Interviewer: The starting design is a 70-residue minibinder against an ester cyclase from an unclassified Devosia.

Target: MTDELLKQFYLHYIQAANARDFSAIADLISPDVTINGRSYRRDDVVDSLKSIVQAVPDFTWEVEELFVDDDRIAARLRDTGTPGQTWLGLESTGCRVDFTEFASYRIRDSRFAEMWFLMDYQAIARQLGVLP

Starting design: MKLIGFSIVKRKDGKSMLILSDEEMEELLESTEGVDGKEFVKIVLKAFKEAKKDYDENREEYEEFFKKRR

Folding the sequences together gives this model.
């Protein structure tokens, strides 16, 4: 897949996530996928995304930087939303979160085969008022 | 605060989440500023792998950390 096709693949995934189109999301994930170095099934990824939007109904992913190297994608995102229930082990407080996420992926057979992500947990906890 | 590697955020407890200190996050942001795509991918992936290694080597500490955070 060319660099431009890989970028469009990723932007399509983000658009699907923001649209809550979980059927489209499932089509973009390999049946067996690694997340942060551990093995999971496609359905585990879809369920994880459902859990995010269930806890944070207005959650929005915004791509700020996007780069490709061979079969790998790396991105920096701005994520926003207001948690309505416990999320990431943090109780909801009615406060909005606005934080940086880094993510990296490997694409194989036009699907995600590896996924890595890091959310700025300290920022989230501070914005929710659970860190001093 | 130590890095915590993670895989899937489960609704109940958020285990296996990557956590960086403010200083580590600032370093990651600074080291990725203005770099080309190959270097960006390399830096970010290295940070993830180091965080996972730290989590795997210190699993009990991270699991106790999450229990103490409401």
């Amino acid at each position: 897949m060319t660099d431009e096709l890989l970028k469009q693949f990723y932007l399509h995934y983000i658009q699907a996530a923001n649209a809550r189109d979980f059927s489209a999301i499932a089509d973009l994930i390999s049946p067996d996928v690694t997340i942060n170095g551990r093995s999971y099934r496609r359905d585990d990824v879809v369920d994880s995304l459902k859990s995010i939007v269930q806890a944070v109904p207005d959650f929005t992913w915004e791509v700020e930087e996007l780069f490709v190297d061979d079969d790998r994608i790396a991105a920096r995102l701005r994520d926003t939303g207001t948690p309505g229930q416990t999320w990431l082990g943090l109780e909801s407080t009615g406060c909005r979160v606005d934080f940086t996420e880094f993510a990296s992926y490997r694409i194989r057979d036009s699907r995600f085969a590896e996924m890595w992500f890091l959310m700025d947990y300290q920022a989230i906890a501070r914005q929710l008022g659970v860190l001093p | 605060m130590k890095l915590i590697g993670f895989s899937i955020v489960k609704r109940k407890d958020g285990k296996s989440m990557l956590i960086l200190s403010d200083e580590e996050m600032e370093e990651l942001l600074e080291s990725t500023e203005g770099v080309d795509g190959k270097e960006f991918v390399k830096i970010v992936l290295k940070a993830f792998k180091e965080a996972k290694k730290d989590y795997d080597e210190n699993r009990e500490e991270y699991e106790e950390f999450f229990k103490k955070r409401r």

How does it sit?

Designer: The binder's third helix lays F40, V41, V44, L45 and F48 across the target's strands, on a largely hydrophobic surface that includes F67, A74, F102, W116 and L118. From the second helix, M25, L28 and L29 also meet target F102, while binder loop residues 17 to 20 reach target L88, L118 and Y121. All structures and effects here come from computation, not experiment.

Interviewer: What does M17P do?

Designer: It scores above the start and becomes the template, the design that further mutations build on. In the binder's loop, methionine rests against target L88 and Y121, whereas proline only grazes N36. However, binder L18 gains contact with target N36, and binder D22 with target Q122. Proline restricts the backbone, which may position its neighbours better.

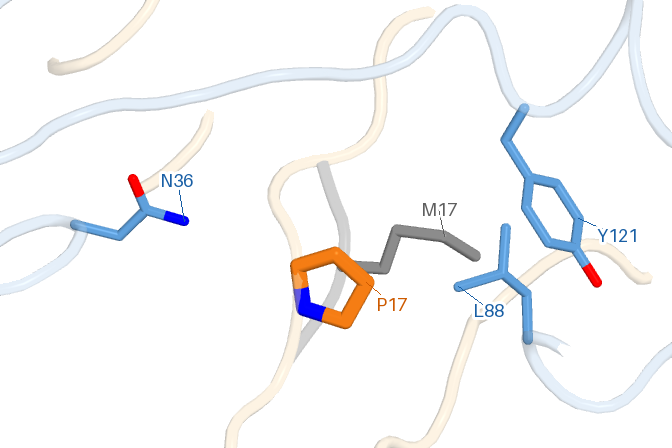
M17P near target N36, L88 and Y121, with the old side chain gray, the new one orange and target residues blue. Here and below, any dashes link polar atoms that lie close in one sampled model; a bond that most other predictions lack is treated as absent in the text.

Interviewer: How about V9M+L28F?

Designer: That candidate scores far below the template. Binder V9, in a loop, has no stable target contact, and L28 touches target F102. The mutant cannot be placed reliably, so contacts don't reveal which mutation is responsible.

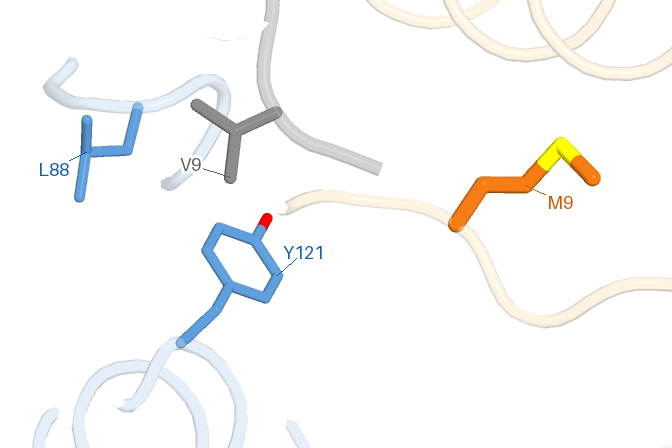
V9M overlaid on the earlier pose, with target L88 and Y121.

Interviewer: And S7I+S16W+F40R?

Designer: It is predicted to weaken binding greatly, and its placement is uncertain. In the template, S7 on the first helix makes no lasting contact, loop residue S16 brushes target N36 and R38, and F40 nestles against target F67, A74, A75 and F102. Putting a charge into that nonpolar patch could be costly, though arginine isn't tested alone.

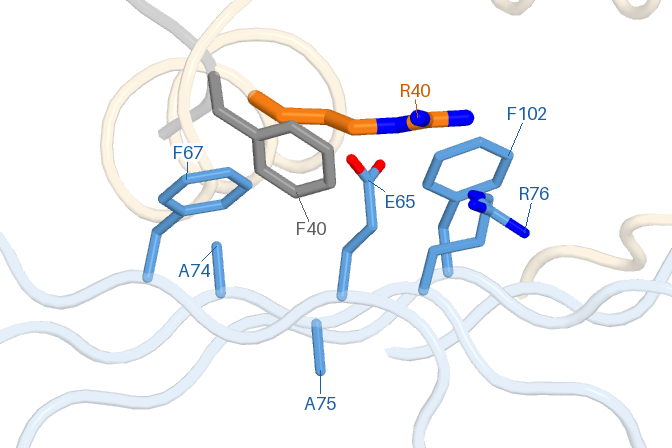
F40R overlaid on the earlier pose, with target F67, A74, A75 and F102.

Interviewer: What happens with V9I+V44Q+F48M?

Designer: This is expected to enhance affinity, and it becomes the template. Binder I9 reaches target L88 and Y121, which valine does not. Q44 keeps valine's contact with target F102 and adds hydrogen bonds to the backbone of A75 and A103, showing how a polar group can find partners within a hydrophobic surface. M48 retains phenylalanine's contacts except target F117. Any of the three could contribute.

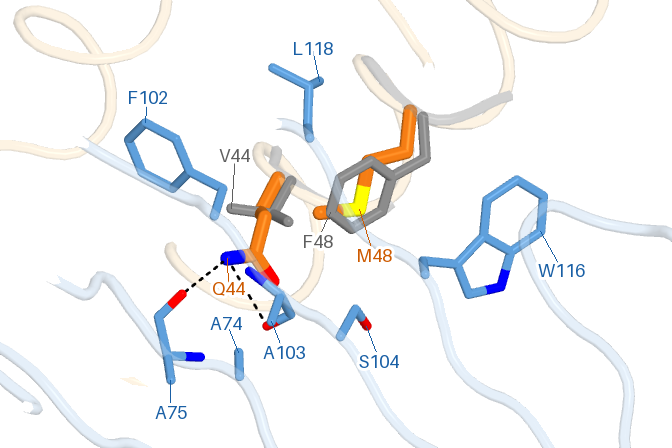
F48M and V44Q with target A75, F102, A103, S104, W116 and L118.

Interviewer: What about K38Y+F40Q?

Designer: It is expected to hurt badly, and no dependable pose emerges. Both sites are on the third helix, where K38 touches target D69. Glutamine may be too polar for the patch that F40 covers, but its effect can't be separated from the tyrosine's.

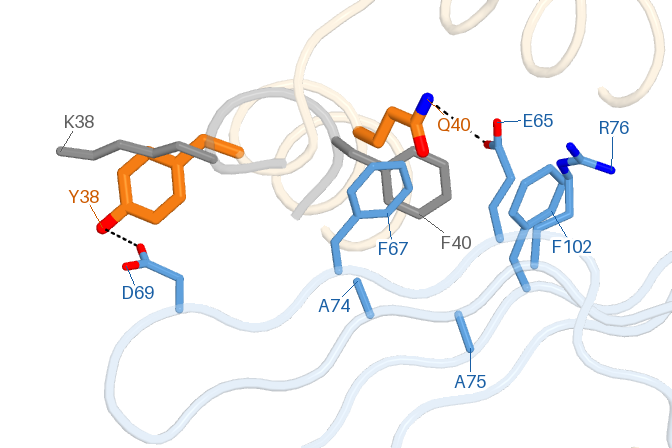
F40Q and K38Y with target F67, D69, A74, A75 and F102.

Interviewer: And F40L alone?

Designer: It scores far below the template, again without a trustworthy pose. This isolates binder position 40. Leucine is hydrophobic too, so the patch around target F67 and F102 seems to need phenylalanine's size or flat ring.

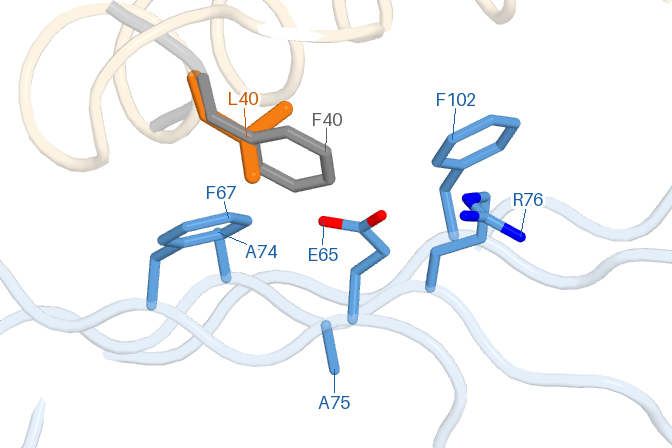
F40L with target F67, A74, A75 and F102.

Interviewer: What does L20E do?

Designer: It is expected to reduce affinity sharply. Binder L20, in the loop, lies against target L118. The mutant's position is unresolved, but a plausible cause is the cost of pulling a charged carboxylate out of water to face a leucine.

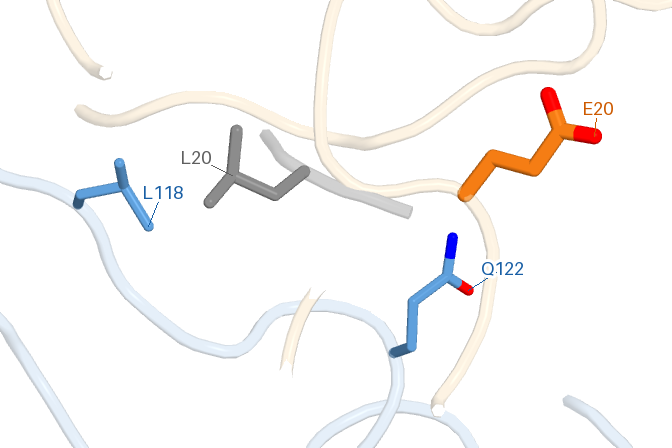
L20E overlaid on the earlier pose, with target L118 and Q122.

Interviewer: How does D22T+L29R fare?

Designer: This second-helix pair scores far below the template. Binder D22 forms a salt bridge with target R126, despite sitting near the negative D120. Threonine trades that for a hydrogen bond to D120 and a backbone hydrogen bond to target Q122. R29 gives up leucine's contact with target F102 and hydrogen-bonds to T100, but lies against the similarly charged R76. The binder shifts, and its F40 loses target A75 and F102. Either mutation could be to blame.

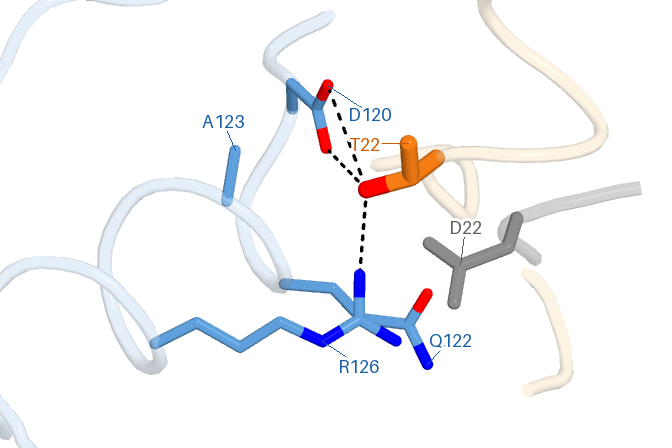
D22T with target D120, Q122, A123 and R126.

Interviewer: And D22S?

Designer: It is predicted to weaken binding. Serine makes the same hydrogen bonds as threonine and likewise lacks the bridge to target R126. The pose moves, adding some contacts but separating binder F40 from target A75 and breaking a salt bridge between binder D56 and target R38. Both candidates suggest that aspartate's charge helps hold the binder in place.

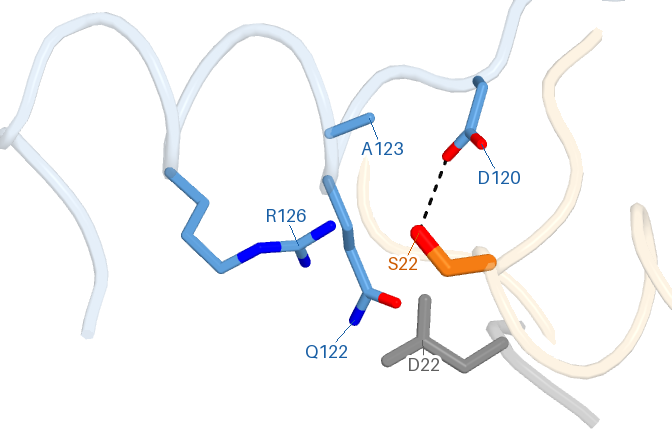
D22S with target D120, Q122, A123 and R126.

Interviewer: What about D56H?

Designer: That is expected to hurt. Aspartate, late in the third helix, pairs with target R38, while histidine finds no consistent partner. Binder K52 gains hydrogen bonds to the backbone of target N36 and G37, apparently too little to replace the charge pair.

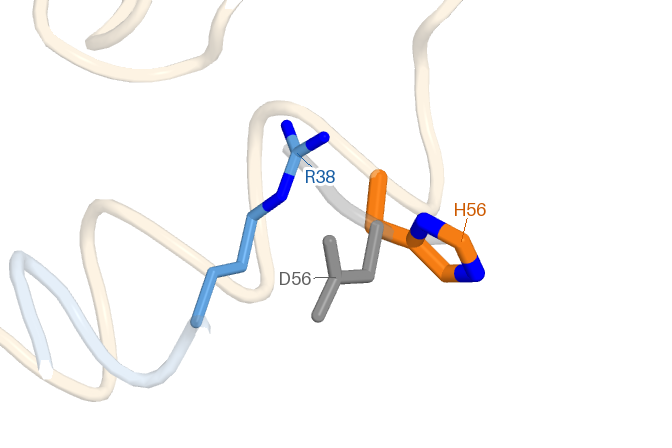
D56H with target R38.

Interviewer: What comes of K15I+L20I?

Designer: The pair is predicted to strengthen binding and is carried forward as the template. In the loop, K15 touches only target Y40. I15 fits among target I35, Y40, D44, V45, S48 and F117, with a backbone hydrogen bond to S48. The pose adjusts, bringing binder P17 against target L88, F117 and M119, while I20 keeps leucine's contact with L118. The contacts point to a branched hydrophobic residue filling a partly nonpolar site at position 15, although neither mutation is isolated.

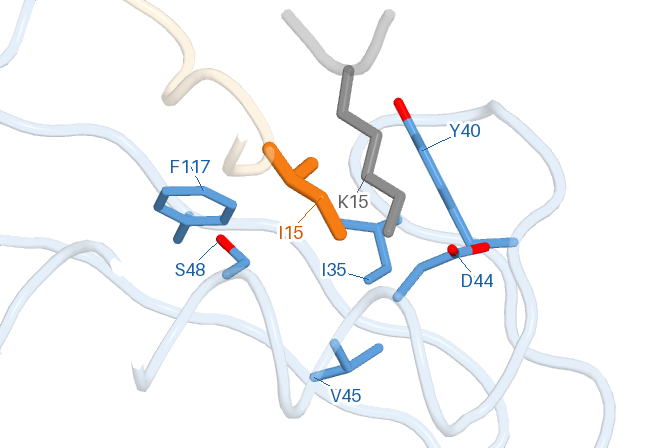
K15I with target I35, Y40, D44, V45, S48 and F117, the old binder overlaid on the new pose.

Interviewer: And G5I?

Designer: It scores about level with the template and isn't kept. Isoleucine on the first helix reaches target Y121 and Q122, where glycine has no regular contact. Extra contact alone doesn't guarantee a predicted gain.

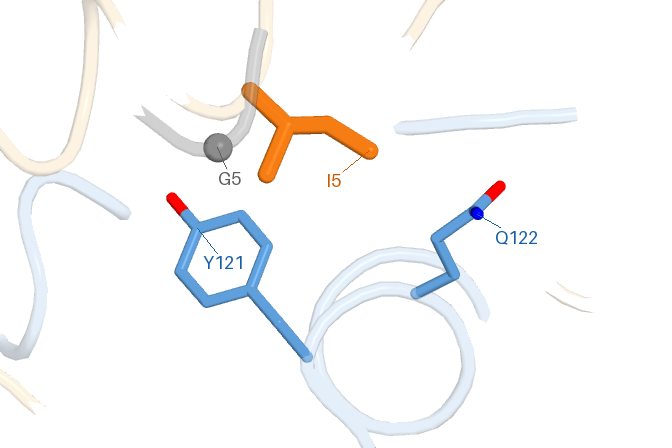
G5I with target Y121 and Q122.

Interviewer: How about L45W+K52Y+R59W?

Designer: These third-helix mutations are expected to reduce affinity greatly. W45 keeps leucine's contacts with target R72 and W116 and extends to S104, Y105, R106 and E114. Y52 hydrogen-bonds to target N36 and the F117 backbone, and W59 has no stable partner. Replacing K52 and R59 also removes positive charges near target R38. Much of that looks favorable, but binder I15, P17 and L18 lose target F117, L88 and N36, respectively. The added bulk may unseat the loop.

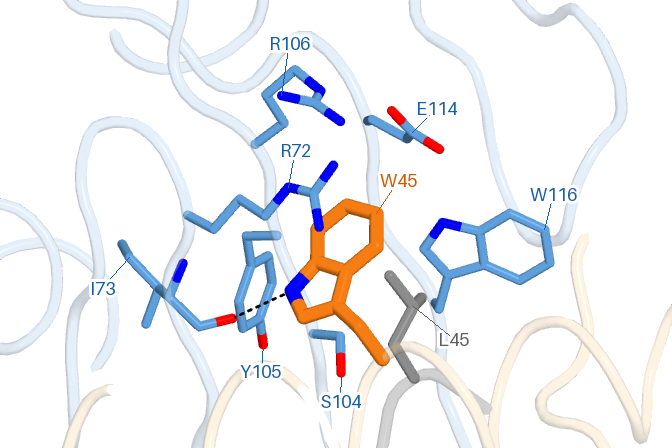
L45W with target R72, I73, S104, Y105, R106, E114 and W116.

Interviewer: What does I20V+Q44V+M48F do?

Designer: It scores below the template. Binder V20 still touches target L118, and F48 regains F117, but V44 cannot make glutamine's hydrogen bonds to the target backbone. That fits a useful role for Q44, without excluding effects from the other two mutations.

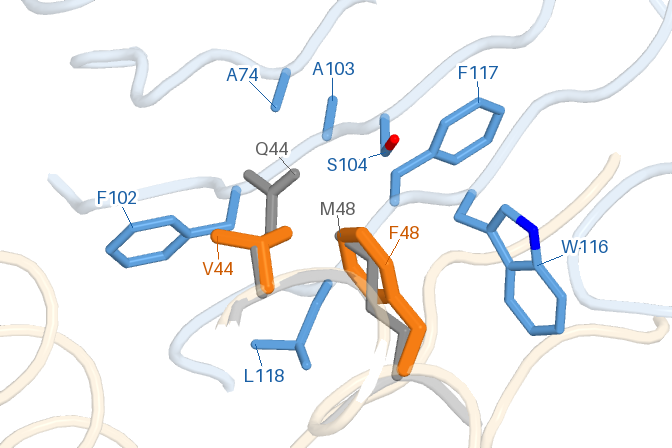
M48F and Q44V with target F102, A103, S104, W116, F117 and L118.

Interviewer: And M48L?

Designer: Predicted binding is essentially unchanged, so methionine stays. Leucine keeps target S104, W116 and L118, loses F102 and A103, and adds F117. This position appears to tolerate some variation among medium-sized hydrophobic side chains.

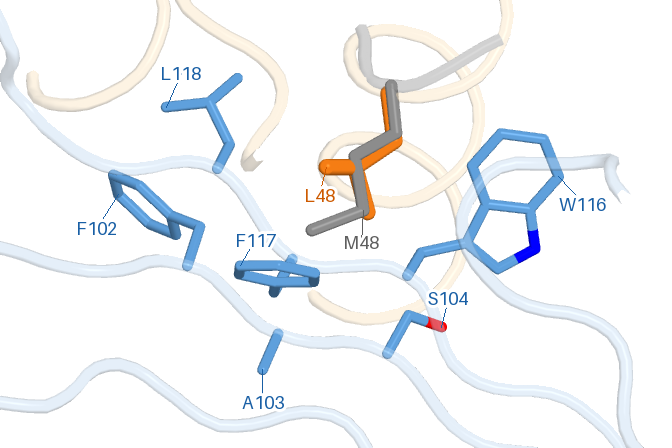
M48L with target F102, A103, S104, W116, F117 and L118.

Interviewer: What about I15F+P17I+M48W?

Designer: It scores far below the template, with no reliable placement. It enlarges two binder residues already surrounded by target contacts and removes the loop's proline. Crowding or a looser loop could explain it, but the contacts can't settle that.

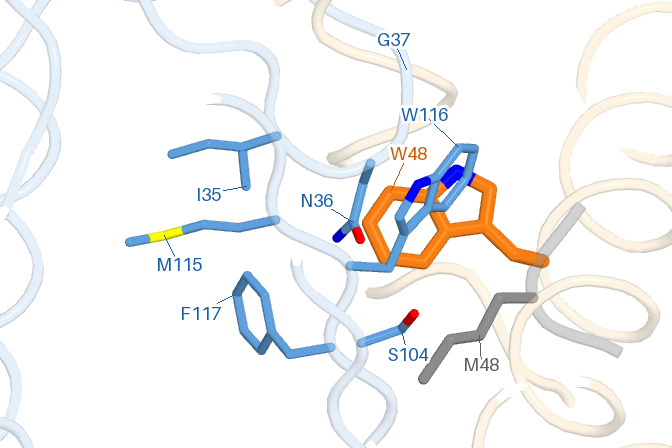
M48W overlaid on the earlier pose, with target N36, S104, W116 and F117.

Interviewer: Which design comes out best overall?

Designer: The one carrying V9I+K15I+M17P+L20I+V44Q+F48M: MKLIGFSIIKRKDGISPLIISDEEMEELLESTEGVDGKEFVKIQLKAMKEAKKDYDENREEYEEFFKKRR

It scores far above the start, with a confidently predicted interface. Its L18 forms backbone-to-backbone hydrogen bonds with target F117 and M119, while I9 is no longer among the contacting residues.

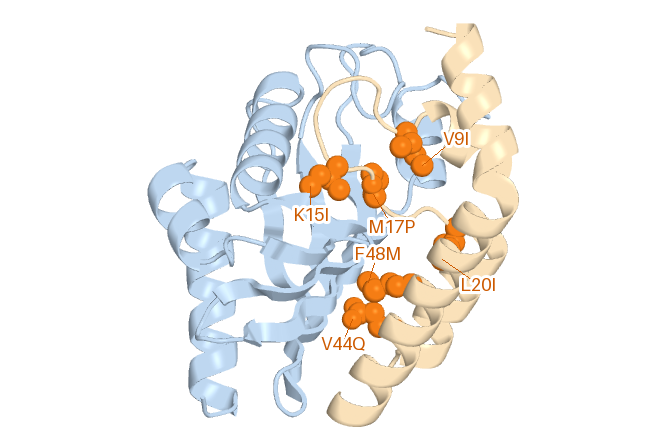
The final complex, with the target pale blue, the binder pale orange and side chains that differ from the start as orange spheres.

Interviewer: So what does this target want from a binder?

Designer: The predictions favor closely fitted hydrophobic cover over target F67, F102, W116 and L118. On the binder's third helix, that means phenylalanine at 40, methionine or leucine at 48, and probably glutamine at 44 to bond with the target backbone. In the loop, they favor proline at 17, a nonpolar residue at 20, and probably isoleucine at 15. Aspartates at 22 and 56 pair with target R126 and R38.

They disfavor replacing F40, even with leucine, putting glutamate at 20, or giving up either salt bridge. Adding several bulky aromatics to the interface is also expected to hurt, even when they make new contacts.